# Fitting a nanobody to a PadR family regulator

The surface this nanobody covers combines helices, strands and loops, with arginines and tyrosines alongside small nonpolar patches. It belongs to the target, a bacterial transcriptional regulator of the PadR family.

Target sequence: MAQTFLDNWVTQVRKGLLELSILNAIRPGRRYGYDIVKSLRAMEGLVISEGTIYPILSRFRREGLVEATIEPSPDGPARRYYALTPAGVGLLRRMNAYWEQVKRGLDSTVEKENMP

Starting nanobody: EVQLVESGGGLVQPGGSLTLSCAASGFTFSDYFMAWYRQAPGKKRELVAGIDDEGIIIYADSVKGRFTISRDNAKNSVYLQMNSLRAEDTAVYYCAAQNLYPPSRAEPYVYWGQGTLVTVSS

Structure prediction before any mutation:
Amino acid sequence: MAQTFLDNWVTQVRKGLLELSILNAIRPGRRYGYDIVKSLRAMEGLVISEGTIYPILSRFRREGLVEATIEPSPDGPARRYYALTPAGVGLLRRMNAYWEQVKRGLDSTVEKENMP
Amino acid sequence: EVQLVESGGGLVQPGGSLTLSCAASGFTFSDYFMAWYRQAPGKKRELVAGIDDEGIIIYADSVKGRFTISRDNAKNSVYLQMNSLRAEDTAVYYCAAQNLYPPSRAEPYVYWGQGTLVTVSS
């Protein structure tokens, strides 16, 4: 019962943070989609598959938050690169600010519980 | 087995037109980036045009306005309409297919056709 509750709660936390994590992974600049997927899969605390990340990137593109370009190669695979649009940058900044607000709020609650 | 079969190549005079076709099998066609490349003698293979699963199209600068790529997912086929052909368009044209969403443990790869020759000459 307690372990099932924890597993479900962790799942919901991960789902709620996935989009933020993807957008932050693109924030440093234009990135090859495969490198984005590899970096997110290496992140502890988040269980992320490429089957989840690619559809979200496609949705972000359709919604105008990211843009995608394709770079061909003469003898090798083409690469799809992603970058934040100005709208994506603006939204990500507000998402990060809200997340910081949530973190501070939760930390305040934990500190109160630890006081006699 | 993946197969890409090009057709439509031939000899044409400058200013003429040709349509290249590529019939594909052995993969989920609608999920793939489809492209045409060309290679002239003594030159590196170069992209001519590409179209992805979401309808994003790219063209080499040298063919913009003259060539049009399209796909028909119901027929598993990609086409290259070539208009206003020039001598410098003479090359072997290759159909290519690539999955742009590779699994994390798989190296990206490209499937290639055998090529079809286009000769633009008087």

Nothing here is measured in a laboratory: structures and outcomes alike are computed. Each mutant is built on and compared with the baseline, the best design so far. Numbering runs sequentially along each chain, without an antibody scheme, and residues are the binder's unless marked as the target's.

## D52I

Problem: Should D52I be considered a downgrade from the starting design?

Solution: Yes, a large predicted downgrade. In CDR2, D52 rests against target I70 and forms a salt bridge with target R80. With isoleucine, the binder cannot be placed reliably. Losing the negative charge probably matters, since isoleucine cannot pair with arginine. D52 stays.

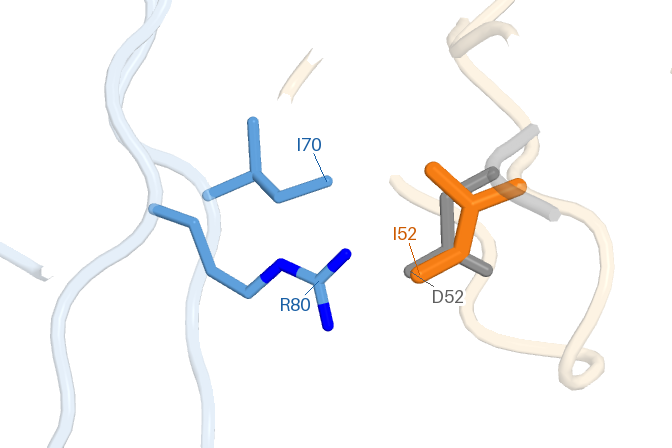
D52I beside target I70 and R80, with the old side chain gray, the new one orange and target residues blue. Each close-up shows one of several predicted models, with close polar atoms joined by dashes; only those that persist from model to model count as bonds in the text.

## P102V

Problem: Is P102V expected to keep, gain or lose binding?

Solution: It is expected to gain binding and becomes the baseline. In CDR3, P102 lies against target Y34, whereas valine has no consistent partner. S104 loses its backbone hydrogen bond to target Y34, while R45 gains a hydrogen bond to the backbone of target P74. These contacts do not clearly explain the improvement.

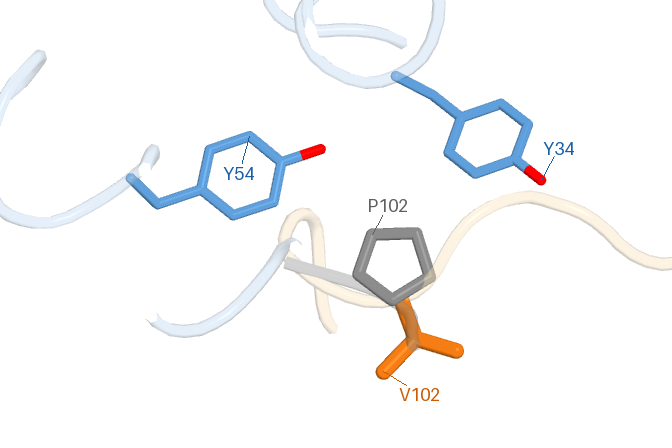
P102V with target Y34 and Y54.

## E54R

Problem: Is E54R bad news for binding?

Solution: Yes, predicted binding suffers badly. In CDR2, E54 hydrogen-bonds to target S58 and forms salt bridges with target R61 and R80. The mutant has no dependable bound arrangement, plausibly because its arginine repels those two positive charges. E54 stays.

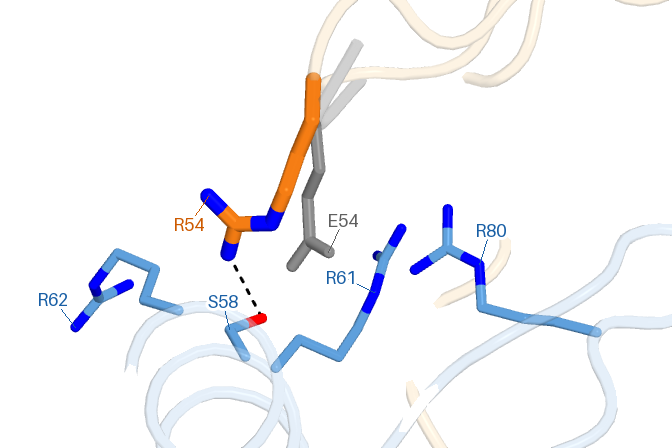
E54R with target S58, R61, R62 and R80.

## I56L and P103T

Problem: Is I56L with P103T a step down from the baseline?

Solution: No, it is a predicted upgrade, and both mutations carry forward. In CDR2, L56 keeps isoleucine's contacts with target A68 and I70 but exchanges target R61 for target T69. In CDR3, P103 touches target Y34, whereas threonine meets target E50 and Y54 and makes a backbone hydrogen bond to target R41. D52 and E54 also gain salt bridges to target R61 and R62, respectively. Both loops may sit better, but neither mutation can be credited alone.

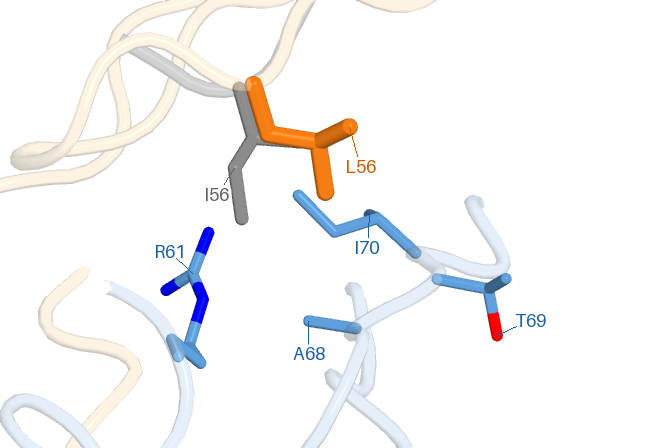
I56L with target R61, A68, T69 and I70.

## I58F

Problem: Should we expect I58F to keep, gain or lose binding?

Solution: It is predicted to keep it, and the baseline stands. In CDR2, I58 touches target I70. Phenylalanine also reaches target P72, but D52 and L100 lose contact with target I70, so the gains and losses may cancel.

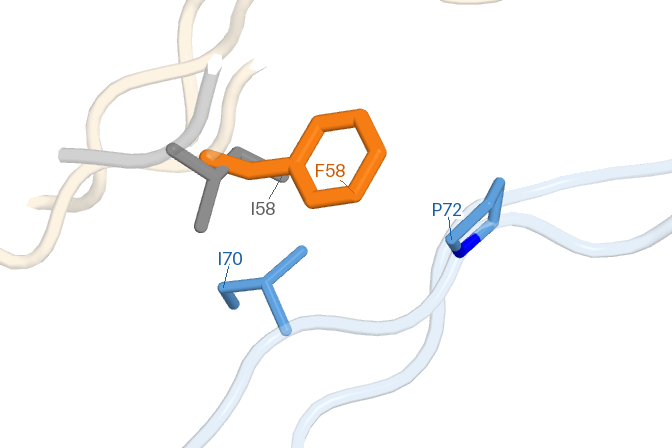
I58F with target I70 and P72.

## L56Q, L100W and R105I

Problem: Do L56Q, L100W and R105I spell trouble for binding?

Solution: Yes, predicted binding falls, and none is kept. Q56 replaces leucine's packing on the target strand with hydrogen bonds to target R61 and the backbone of target A68. In CDR3, W100 retains target I70 and R80 but loses target A78, while I105 makes a backbone hydrogen bond to target Y34, which R105 only grazes. E54 loses its bonds to target S58 and R61. The new bonds apparently fail to repay these losses, though no single mutation can be blamed.

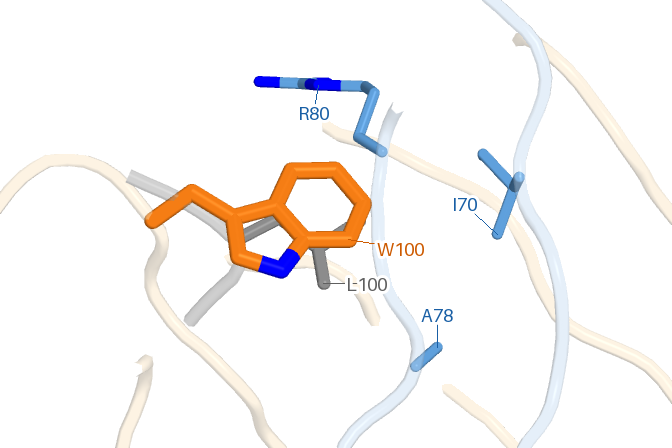
L100W with target I70, A78 and R80.

## Y101F

Problem: Does Y101F count as a downgrade?

Solution: No, the prediction is essentially a lateral move, so Y101 stays. Either ring at this CDR3 position lies against target Y54. Although E54 loses its salt bridge to target R61, the tyrosine hydroxyl seems dispensable in this baseline.

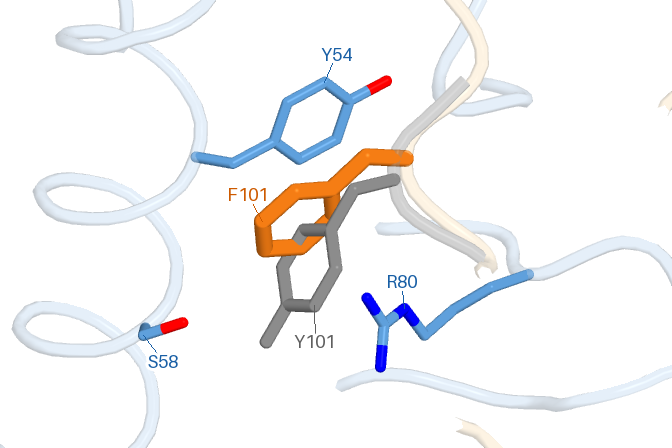
Y101F with target Y54, S58 and R80.

## T103V and S104N

Problem: Is binding likely to hold, rise or fall with T103V and S104N?

Solution: It is predicted to fall, and both are dropped. V103 keeps contact with target E50 and Y54 and adds target Y34, but lacks the backbone hydrogen bond to target R41. Residue 104 only brushes the target either way. V102 also loses its backbone hydrogen bond to target Y54, suggesting that the pair shifts CDR3 unfavorably.

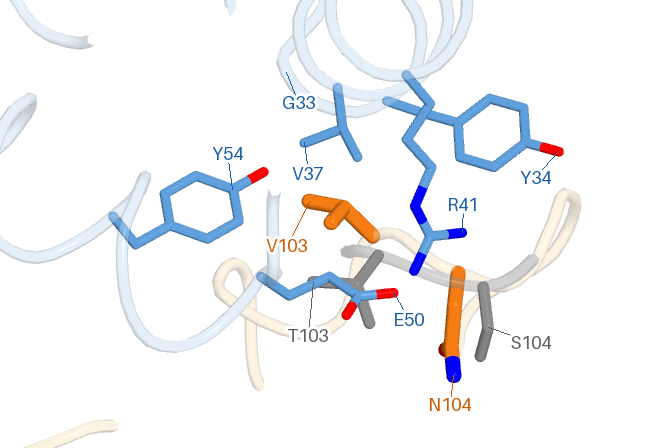
T103V and S104N with target Y34, R41, E50, Y54 and neighbors.

## I58Y

Problem: Is I58Y bad news for binding?

Solution: No, the prediction is neutral, and I58 stays. Like phenylalanine, tyrosine adds target P72 to the contact with target I70, while D52 and L100 lose packing. Extra bulk again seems only to redistribute contacts.

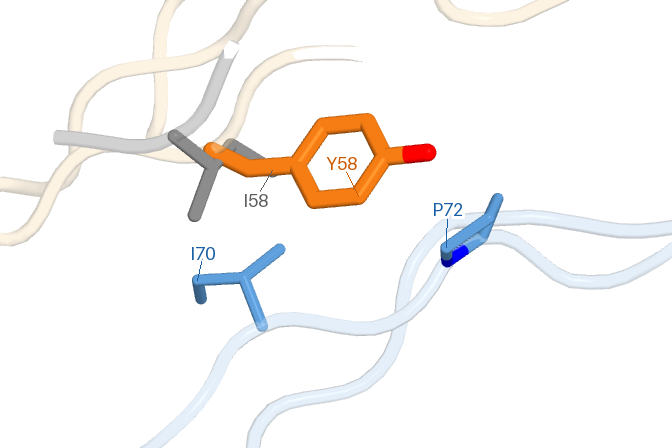
I58Y with target I70 and P72.

## Q98V

Problem: Should Q98V rank below the baseline?

Solution: No, it is a predicted sideways step, and Q98 stays. This CDR3 glutamine rests on target P77 and A78 and hydrogen-bonds to the latter's backbone. Valine merely skims target G76 and A78. The contacts do not explain why so little changes.

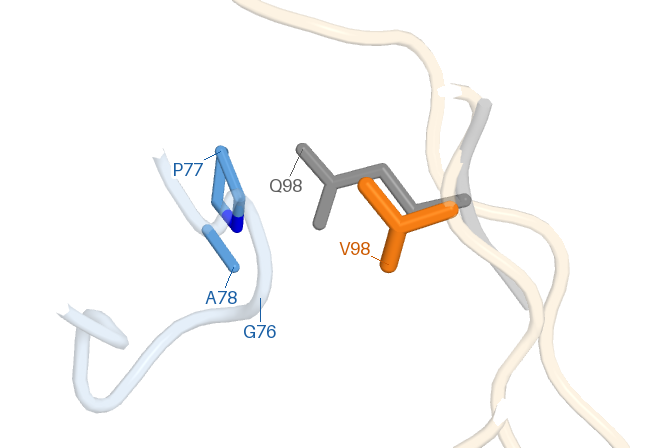
Q98V with target G76, P77 and A78.

## V102P

Problem: Is V102P expected to keep, gain or lose binding?

Solution: It is expected to gain, and proline returns to the baseline. It preserves valine's contact with target Y34 and backbone hydrogen bond to target Y54, and adds target Y32. Nearby, Y101 gains hydrogen bonds to target S58 and R80, and L100 gains a backbone hydrogen bond to that arginine.

The opposite mutation helps in the starting design, so context matters. Proline's rigidity may suit the loop better beside T103 than beside P103, although position 56 also differs.

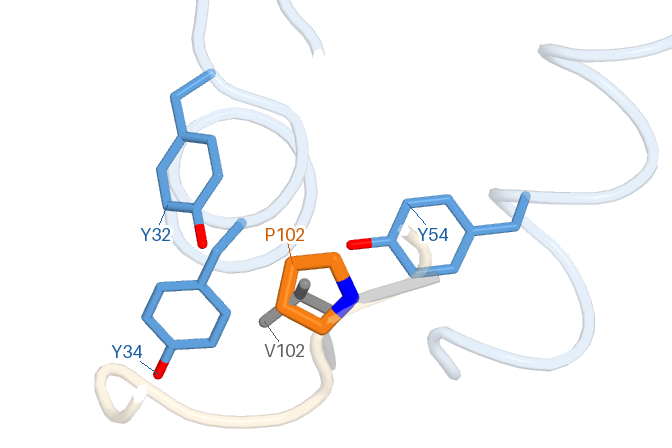
V102P with target Y32, Y34 and Y54.

## L100I and Y101G

Problem: Do L100I and Y101G hurt binding?

Solution: Yes, modelled binding suffers, and the baseline stands. I100 loses target A78 and the backbone hydrogen bond to target R80. Glycine, having no side chain, gives up tyrosine's hydrogen bonds and hardly reaches target Y54 and R80. P102 loses contacts too. Lost packing and a looser loop could both contribute.

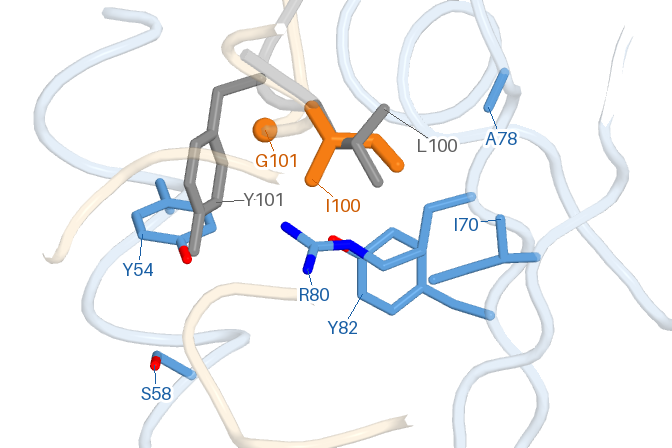
L100I and Y101G with target Y54, S58, I70, A78, R80 and Y82.

## D53E

Problem: Is D53E a downgrade?

Solution: No, it is predicted to be about level, so the baseline is unchanged. Both acids at this CDR2 position form a salt bridge with target R80, suggesting that either length serves. Y101 loses its hydrogen bonds to target S58 and R80 without evident net cost.

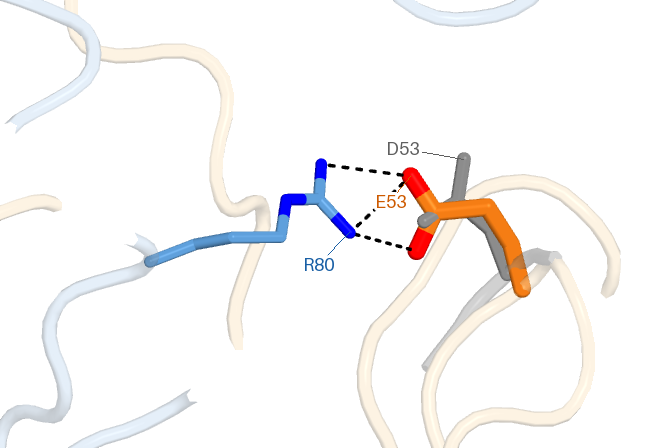
D53E with target R80.

## L56W, L100I and Y101V

Problem: Should binding hold, rise or fall with L56W, L100I and Y101V?

Solution: It is predicted to fall sharply, and none carries forward. W56 leaves target A68, T69 and I70 for target R61. I100 loses target A78. V101 still touches target Y54 but cannot reproduce tyrosine's hydrogen bonds. Tryptophan may be too bulky for leucine's place on the strand, but its effect is not isolated.

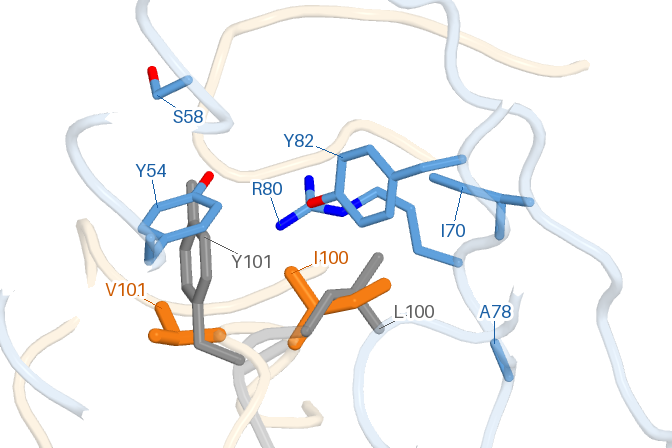
L100I and Y101V with target Y54, S58, I70, A78, R80 and Y82.

## P102T, T103P and R105A

Problem: Are P102T, T103P and R105A bad news together?

Solution: Yes, computed binding weakens, and the baseline stays. T102 holds none of proline's contacts with target Y32, Y34 and Y54. P103 keeps target E50 and adds target Y34, which residue 105 only brushes before and after. L100 and Y101 lose hydrogen bonds to target R80. Moving the proline may misalign the loop, though R105A could also contribute.

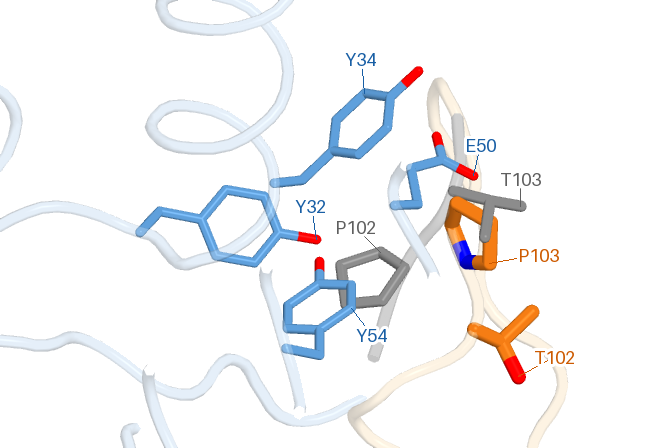
P102T and T103P with target Y32, Y34, E50 and Y54.

## D53E, Y101N and P108M

Problem: Should the D53E, Y101N and P108M mutant be considered a downgrade?

Solution: No, it is a predicted upgrade and becomes the baseline. E53 keeps the salt bridge to target R80. N101 loses tyrosine's bond to target S58 but still touches target Y54 and hydrogen-bonds to target R80. In CDR3, P108 scarcely reaches target Y32, whereas the longer methionine settles against target Y34. D53E alone is neutral, which points toward the other mutations or the combination.

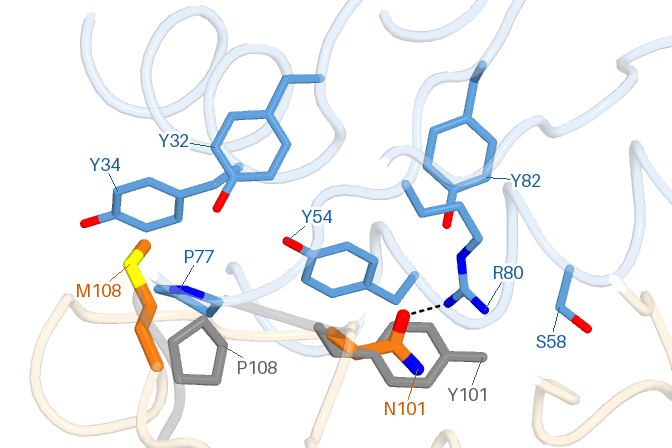
Y101N and P108M with target Y32, Y34, Y54, S58, R80 and neighbors.

## I58V, T103K and M108I

Problem: Are I58V, T103K and M108I expected to keep, gain or lose binding?

Solution: They are expected to keep it, and the baseline stands. V58 still touches target I70. K103 retains target E50 but loses the backbone hydrogen bond to target R41. I108 keeps target Y34 and adds target P77, while R105 gains a backbone hydrogen bond to target Y34. These changes may balance out.

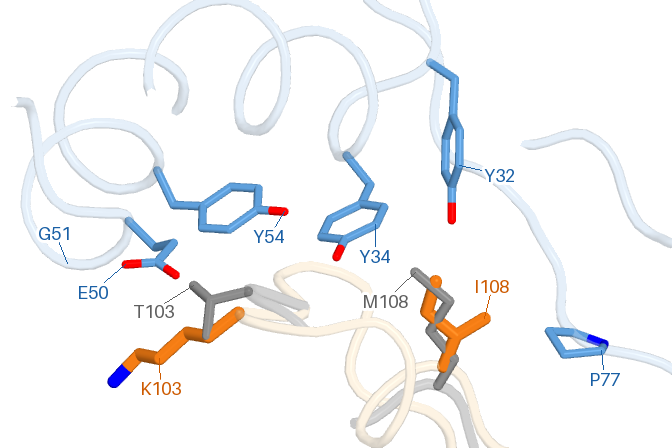
T103K and M108I with target Y32, Y34, E50, G51, Y54 and P77.

## What this target wants from a binder

The best design overall carries D53E, I56L, Y101N, P103T and P108M relative to the start. Its predicted binding is far better, and its interface is modelled with confidence.

Final nanobody: EVQLVESGGGLVQPGGSLTLSCAASGFTFSDYFMAWYRQAPGKKRELVAGIDEEGLIIYADSVKGRFTISRDNAKNSVYLQMNSLRAEDTAVYYCAAQNLNPTSRAEMYVYWGQGTLVTVSS

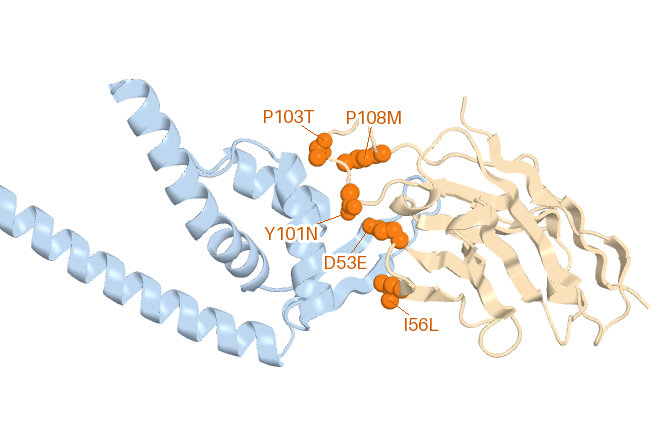
The final complex, with the target pale blue, the binder pale orange and side chains that differ from the start as orange spheres.

The predictions favor acids at CDR2 positions 52 to 54, facing target R61 and R80, with either aspartate or glutamate at 53. Around target I70, they favor moderately sized nonpolar side chains, as in L56, I58 and L100. Aromatic rings at 58 bring no advantage.

In CDR3, they favor P102 with T103, which offer backbone hydrogen bonds to target Y54 and R41. Position 101 accepts an aromatic ring or, in the combination tried, asparagine against target Y54. Methionine or isoleucine at 108 can cover target Y34, and position 98 tolerates valine.

The clearest things to avoid are a nonpolar replacement for D52 and a positive charge at 54. Combinations that pull residue 56 off the target strand, put glycine or valine at 101, or cost residue 102 its backbone hydrogen bond also fare worse in prediction, although their individual mutations remain untested.